Scientist: The target is 3-ketoacyl-ACP reductase from Klebsiella: MNGLLNGKRIVVTGAARGLGYHFAEACAAQGATVVMCDILQGELAESAHRLRQKGYQVESHAIDLASQASIEQVFSAIGAQGSIDGLVNNAAMATGVGGKNMIDYDPDLWDRVMTVNVKST

The starting minibinder is: SPNYVEKEVFYKDLPYLKIKLEILKLKNGRWRAELELVNKQDPSYRTTVVFEELTKKELEELVAVLKEIAIELNEKVAKEIEEAENN

Computed backbone of the complex, before any changes:
Amino acid sequence: MNGLLNGKRIVVTGAARGLGYHFAEACAAQGATVVMCDILQGELAESAHRLRQKGYQVESHAIDLASQASIEQVFSAIGAQGSIDGLVNNAAMATGVGGKNMIDYDPDLWDRVMTVNVKST
Amino acid sequence: SPNYVEKEVFYKDLPYLKIKLEILKLKNGRWRAELELVNKQDPSYRTTVVFEELTKKELEELVAVLKEIAIELNEKVAKEIEEAENN
Repeated sequence: MNGLLNGKRIVVTGAARGLGYHFAEACAAQGATVVMCDILQGELAESAHRLRQKGYQVESHAIDLASQASIEQVFSAIGAQGSIDGLVNNAAMATGVGGKNMIDYDPDLWDRVMTVNVKST
Repeated sequence: SPNYVEKEVFYKDLPYLKIKLEILKLKNGRWRAELELVNKQDPSYRTTVVFEELTKKELEELVAVLKEIAIELNEKVAKEIEEAENN
């Protein structure tokens, strides 16, 4: 069994639930290793476990995308374990308060991730 | 970014998702694919997918996969809306 993403390692932010989770699952079903990231540690662990039970290749990291230090720590650790071939920058509902959506999408996230990983290597 | 020599843009408007796919041929002969998904139920919210340093063969395979994933995600959003309306 081989998918079109076989051999790729893809980071998915906001991956604990919703669209991020479904995107991570779809990538894994295509043969990717998915690195699931979310601030919701408990839900992230459950979602990662669920995908591992399906036989998918899954890594997980809790991350706070509002914290520069968290971004640097987590992506440095991710890069130390292998390549980062793609990024799904999905900033799922991280507000919580009032149920309102917050725009926590950072269009520069990919460039920052690549800067951290070049520096780490 | 002026780091590309060719750019193609494709749009797809599904019932629940708007999709924009940008394909860039970089100056070094490699390719970059950028996919943007907008959930029509929350249009201020963005999902952006970036893959780069692709060969042309890798790009063609990735584009096919991204199209299939986008259709699948549109159906999952449709189901979530239907379930919310039935509760």

All structures and binding outcomes here are computed, not measured.

What happens with E58N and I69M in the binder?

Colleague: The predicted effect is negative. In the starting design, E58 forms a salt bridge with target K8, and I69 rests against target F23 and A26. The variant cannot be placed reliably, and neither mutation can be singled out.

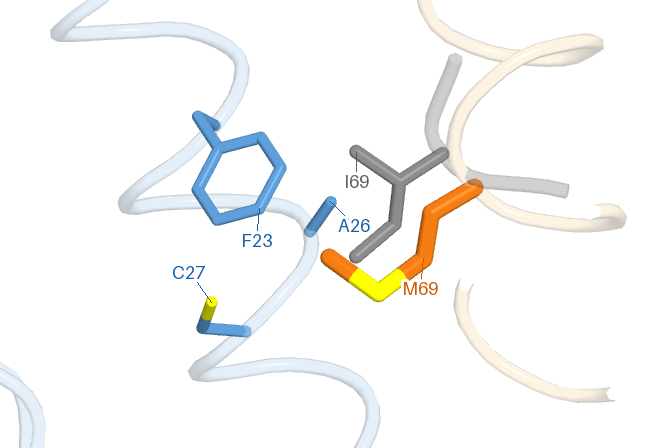
I69M near F23, A26 and C27, with the old side chain gray, the new one orange and target residues blue. Only one of the repeated predictions is pictured each time, with dashes for its possible hydrogen bonds; the text follows the consensus of the predictions, so the two can differ.

Scientist: And V49F with K76S?

Colleague: This is a poorer predicted binder. V49, on the binder's fourth strand, nestles against target F23 and V88, while K76 lies against target H22. Phenylalanine may crowd the first site and serine fall short of the second, but the variant's placement is too uncertain to tell.

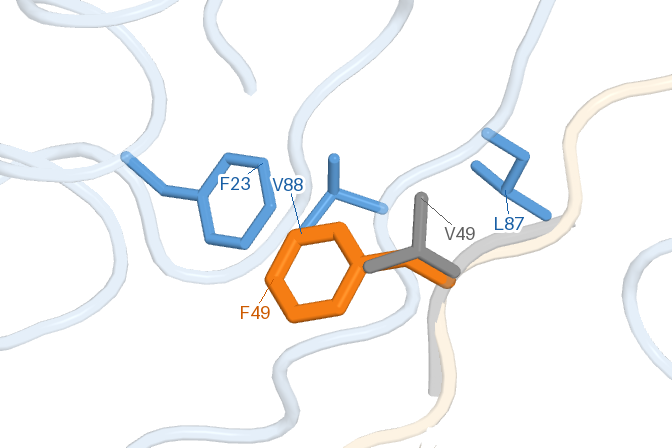
V49F near target F23, L87 and V88, with the variant overlaid on the earlier design's pose.

Scientist: What about E58Q with L73F?

Colleague: The modelled interface is about as good as before. Neutral Q58 only grazes target K8, giving up the salt bridge. On the binder's helix, F73 keeps leucine's contacts with target L19 and H22 but loses F23. The starting design remains the incumbent.

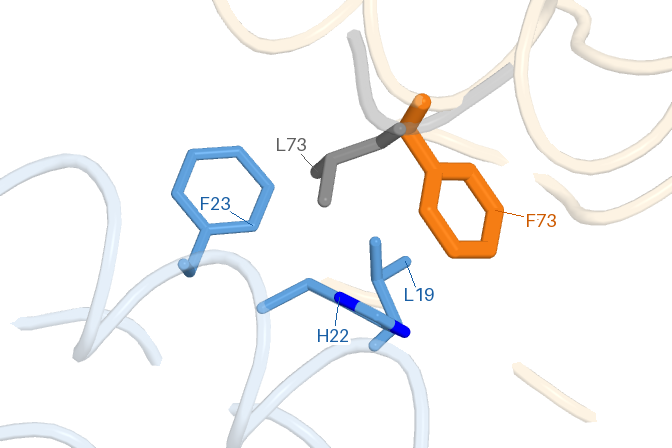
L73F beside target L19, H22 and F23.

Scientist: How does A64L fare?

Colleague: The predicted effect is neutral. A64 only brushes target L4, and leucine finds no lasting contact, so its extra bulk seems unused. Elsewhere, binder R46 gains a backbone hydrogen bond with target A91.

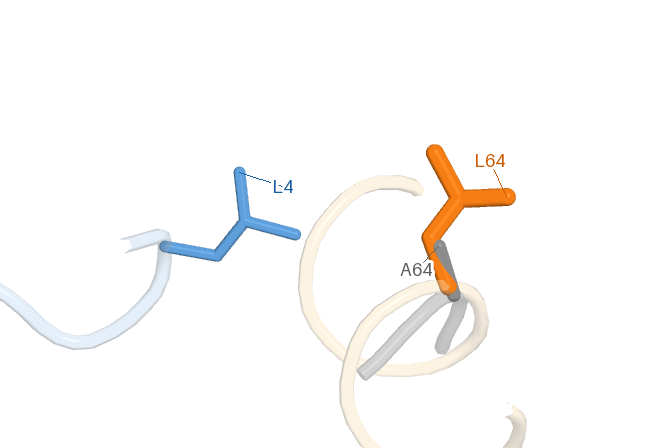
A64L near target L4.

Scientist: Y45W together with L66F?

Colleague: Predicted binding is essentially unchanged. On the fourth strand, tryptophan keeps tyrosine's contacts with target A91 and A92 and adds N90. F66 presses on target F23, which leucine only skims, and the R46 backbone bond to target A91 appears again. The added contacts bring no net gain, so the incumbent stays.

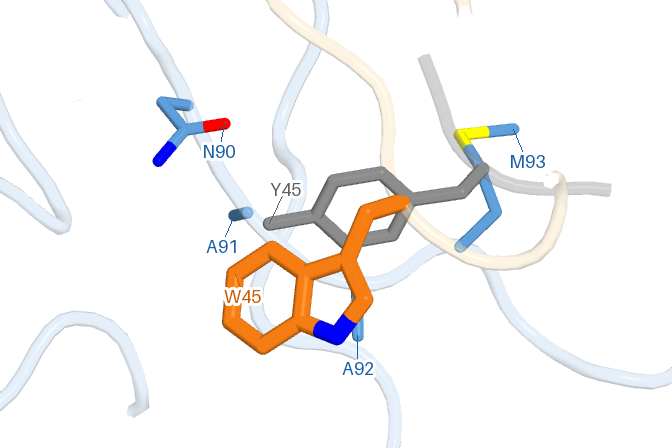
Y45W beside target N90, A91, A92 and M93.

Scientist: What do V49E and L66P do?

Colleague: The modelled interface deteriorates sharply, and no dependable pose emerges. Glutamate puts a charge where valine meets the target's nonpolar F23 and V88. Proline, replacing a leucine at the fringe of F23, could disrupt the binder's helix. Either might be responsible.

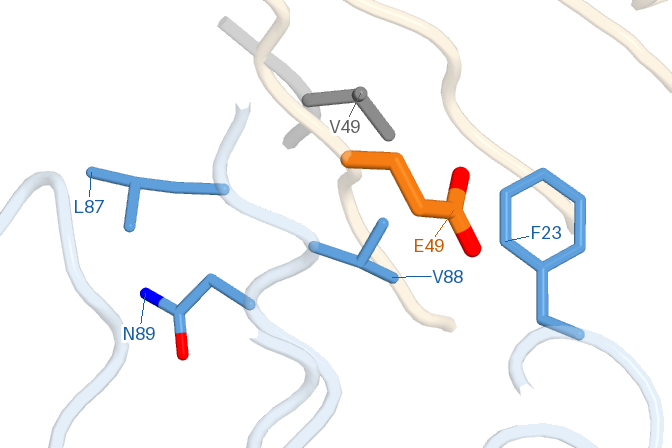
V49E near target F23, L87, V88 and N89.

Scientist: And R46K?

Colleague: It makes little predicted difference. Arginine lies against target Y105, whereas lysine only grazes Y105 and N89. Another long, positive side chain apparently suffices, though it is not adopted.

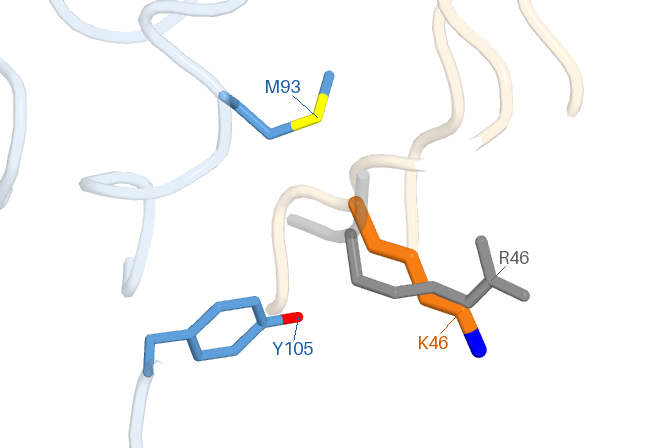
R46K near target M93 and Y105.

Scientist: How about L37K with I69L?

Colleague: That is a much poorer predicted binder, with no trustworthy placement. L37, on the third strand, and I69, on the helix, both cover target F23. Lysine may bring a charge into this greasy patch, while leucine alters the shape facing F23 and A26. Their effects cannot be separated.

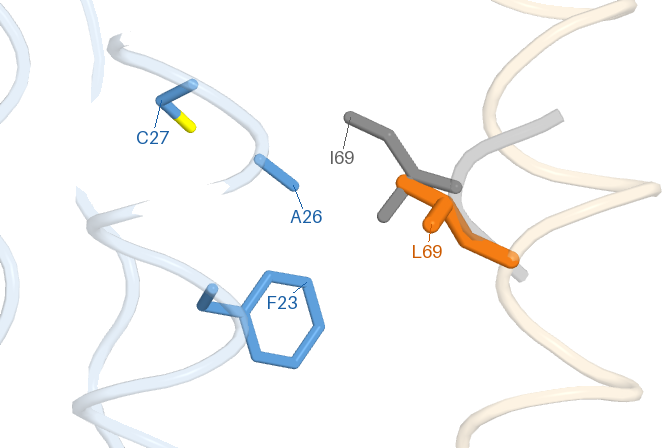
I69L near target F23, A26 and C27.

Scientist: What does E52P do?

Colleague: The modelled interface improves, and this variant becomes the incumbent. In the loop after the fourth strand, glutamate both touches target W110 and hydrogen-bonds to it. Proline keeps only the packing. Its nonpolar ring may suit the indole, or its rigidity may steady the loop.

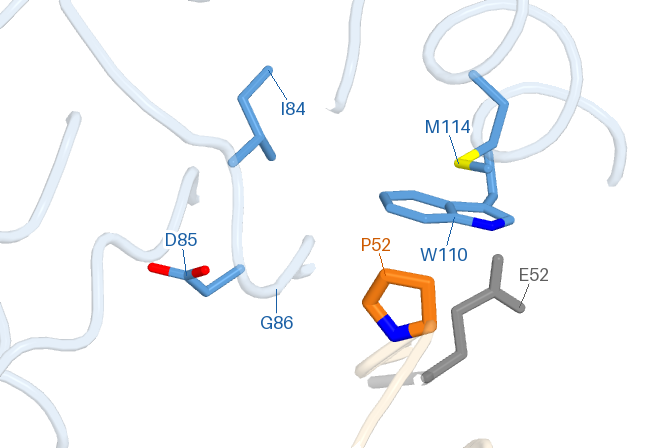
E52P near target I84, D85, G86, W110 and M114.

Scientist: On that background, what about V49T with I69V?

Colleague: The predicted effect is negative. Threonine still meets target F23 and V88, but brings a hydroxyl to a nonpolar site. The shorter V69 keeps target A26 and loses F23, and binder E58 loses its salt bridge to target K8. Poorer nonpolar coverage of F23 is a plausible cause.

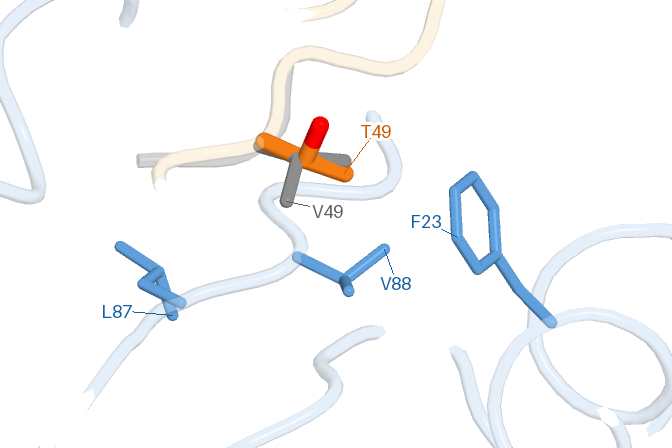
V49T beside target F23, L87 and V88.

Scientist: R32I and Y45L?

Colleague: Here the modelled interface deteriorates greatly. In the incumbent, Y45 touches target L19, A91 and M93 and hydrogen-bonds to N90, while R32, on the third strand, brushes target W110. Neither replacement holds a contact. The binder shifts, and P52 leaves target W110, although K76 gains a salt bridge with target E25. Losing the aromatic ring may matter, but it is not isolated.

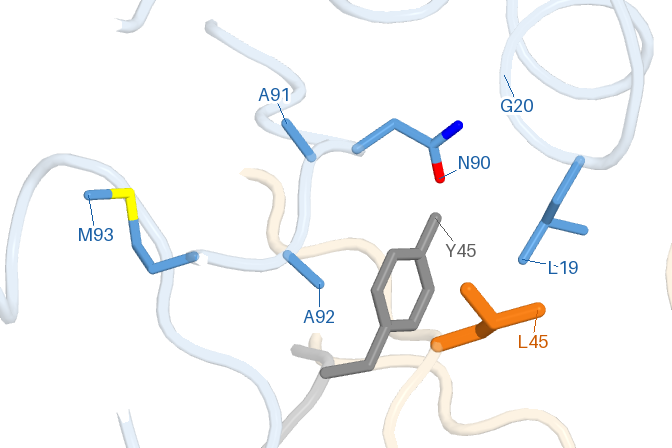
Y45L near target L19, G20, N90, A91, A92 and M93.

Scientist: What happens with R46G?

Colleague: The variant is a poorer predicted binder. Glycine gives up the packing on target Y105 and only skims N89, N90, A91 and M93. Binder Y45 loses its bond to target N90 and its contact with M93. New contacts, binder L17 with target L19 and binder K76 with target E25, do not compensate. Since lysine is tolerated, glycine's flexibility may be loosening the strand.

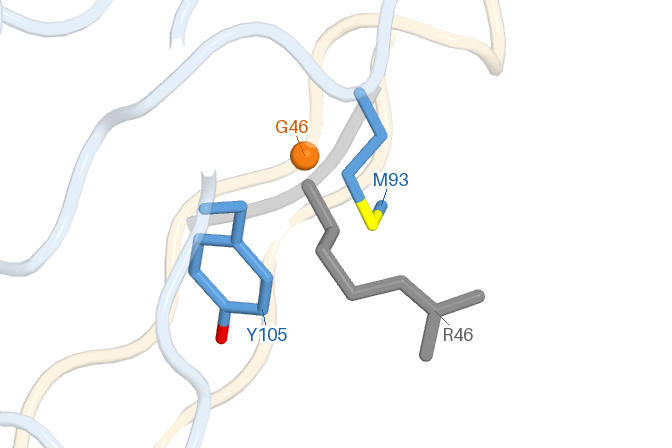
R46G near target M93 and Y105.

Scientist: And K76Q?

Colleague: The predicted effect is negligible. Glutamine lies against target H22 as lysine does, and adds a hydrogen bond to it. A positive charge seems unnecessary here, but the incumbent keeps K76.

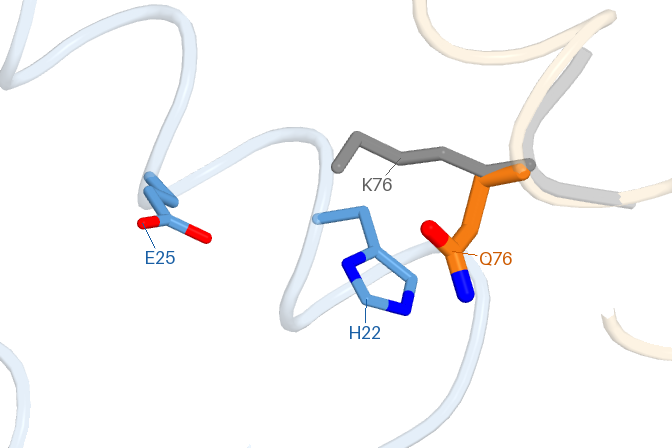
K76Q beside target H22 and E25.

Scientist: What about E58N alone?

Colleague: The modelled interface deteriorates. Asparagine loses the salt bridge to target K8 and makes no steady contact. Binder Y45 also trades target N90 and M93 for A92. Glutamine was tolerated here alongside L73F, so reach may matter as well as charge.

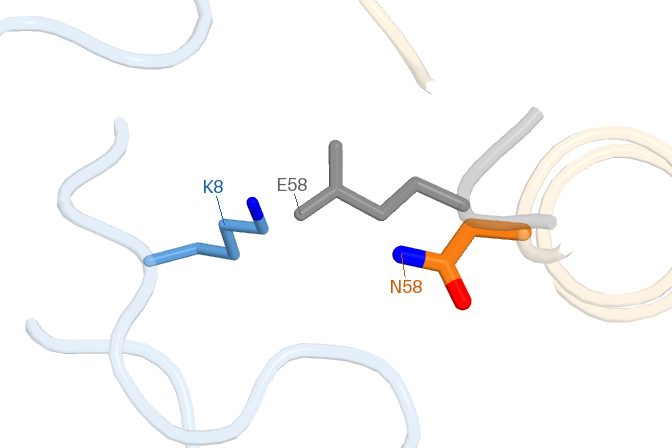
E58N near target K8.

Scientist: How does R32K fare?

Colleague: Its predicted effect is negative. Arginine only just reaches target W110, and lysine has no stable contact. So slight a loss does not readily explain the result.

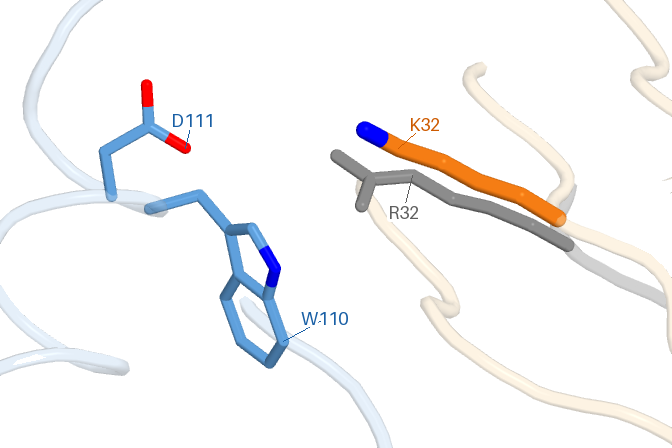
R32K near target W110 and D111.

Scientist: And R32L with V50I?

Colleague: This gives a poorer predicted binder. L32 loses the light touch on target W110. I50 preserves the backbone hydrogen bond with target L87 but, unlike valine, does not pack on W110. The binder shifts, with its L17 reaching target L19 and its Y45 exchanging target M93 for A92. Weaker coverage of W110 may contribute.

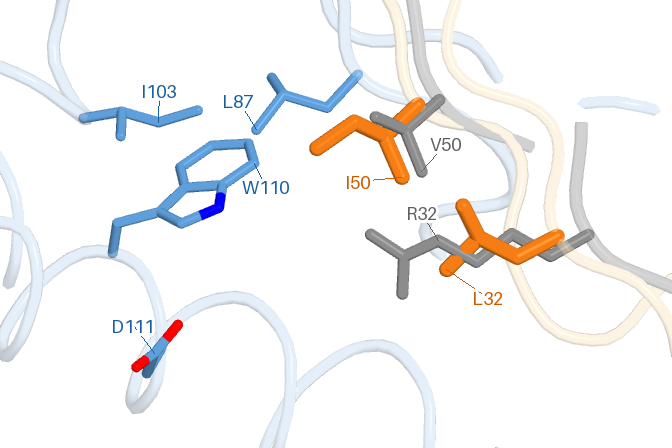
V50I and R32L near target L87, I103, W110 and D111.

Scientist: What about Y16E with L62V?

Colleague: The modelled interface improves greatly, making this the incumbent. Binder position 16, in a loop, has no steady target contact before or after. On the helix, L62 grazes target L5, whereas V62 packs against K8. Binder V77 gains target L19, while Y45 loses its bond to target N90. The smaller valine may let the helix settle better, but these modest changes hardly explain the gain, and neither mutation can take sole credit.

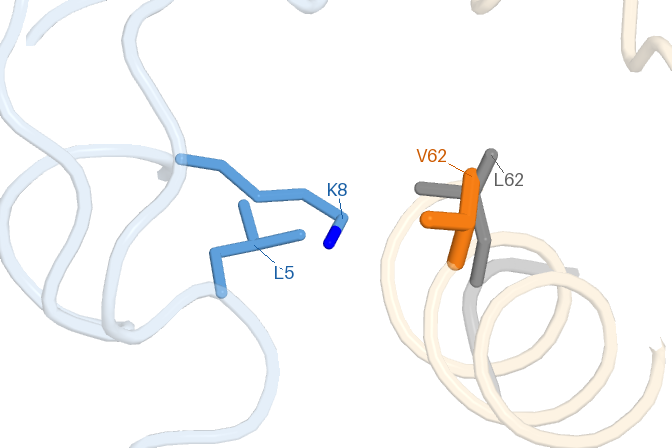
L62V near target L5 and K8.

Scientist: And T47V?

Colleague: Predicted binding stays about level. Valine cannot form threonine's hydrogen bond to target N90, but keeps that packing and adds L19 and F23. Binder T48 stops packing on target Y105. Polar and nonpolar contacts seem to trade evenly, and T47 stays.

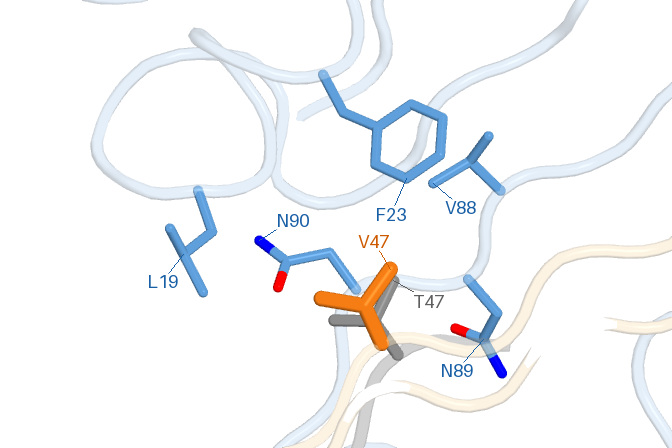
T47V beside target L19, F23, V88, N89 and N90.

Scientist: Which design is best overall?

Colleague: The one carrying Y16E, E52P and L62V, a far better predicted binder than the start, with a confidently modelled interface: SPNYVEKEVFYKDLPELKIKLEILKLKNGRWRAELELVNKQDPSYRTTVVFPELTKKELEEVVAVLKEIAIELNEKVAKEIEEAENN

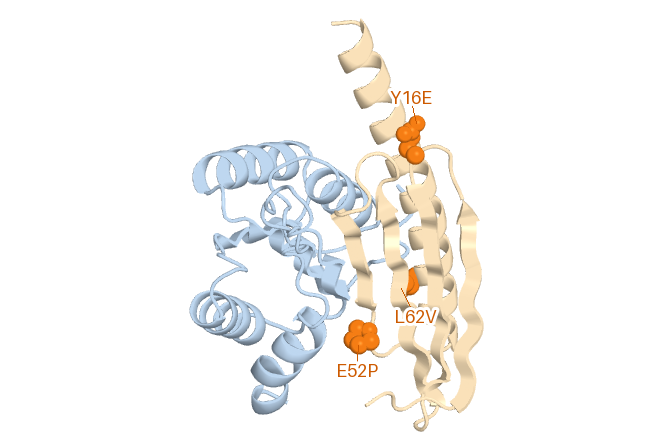
The final complex, with the target pale blue, the binder pale orange and side chains that differ from the start as orange spheres.

Scientist: What does this target want from a binder?

Colleague: The predictions favor a strand paired with the target's own, through backbone bonds from binder T48 to target N89 and binder V50 to target L87. Around target F23 they favor nonpolar side chains, supplied by L35, L37, V49, L66, I69 and L73. Binder F51 covers target I10 and G86, and V65 covers target L4, L5 and Q30.

At the edges, they favor V50 and P52 against target W110, glutamate at 58 and valine at 62 by target K8, and arginine at 32. E16 accompanies V62, though it makes no steady contact. Binder position 45 appears to suit an aromatic ring, 46 arginine or lysine, 47 threonine or valine, and 76 lysine or glutamine.

They disfavor glycine at 46, asparagine at 58 and lysine at 32. Judging only from paired mutations, they also argue against charged or polar residues at 37 and 49, extra bulk at 49 or 50, replacing I69, and proline within the helix. Extra contacts alone do not guarantee better predicted binding.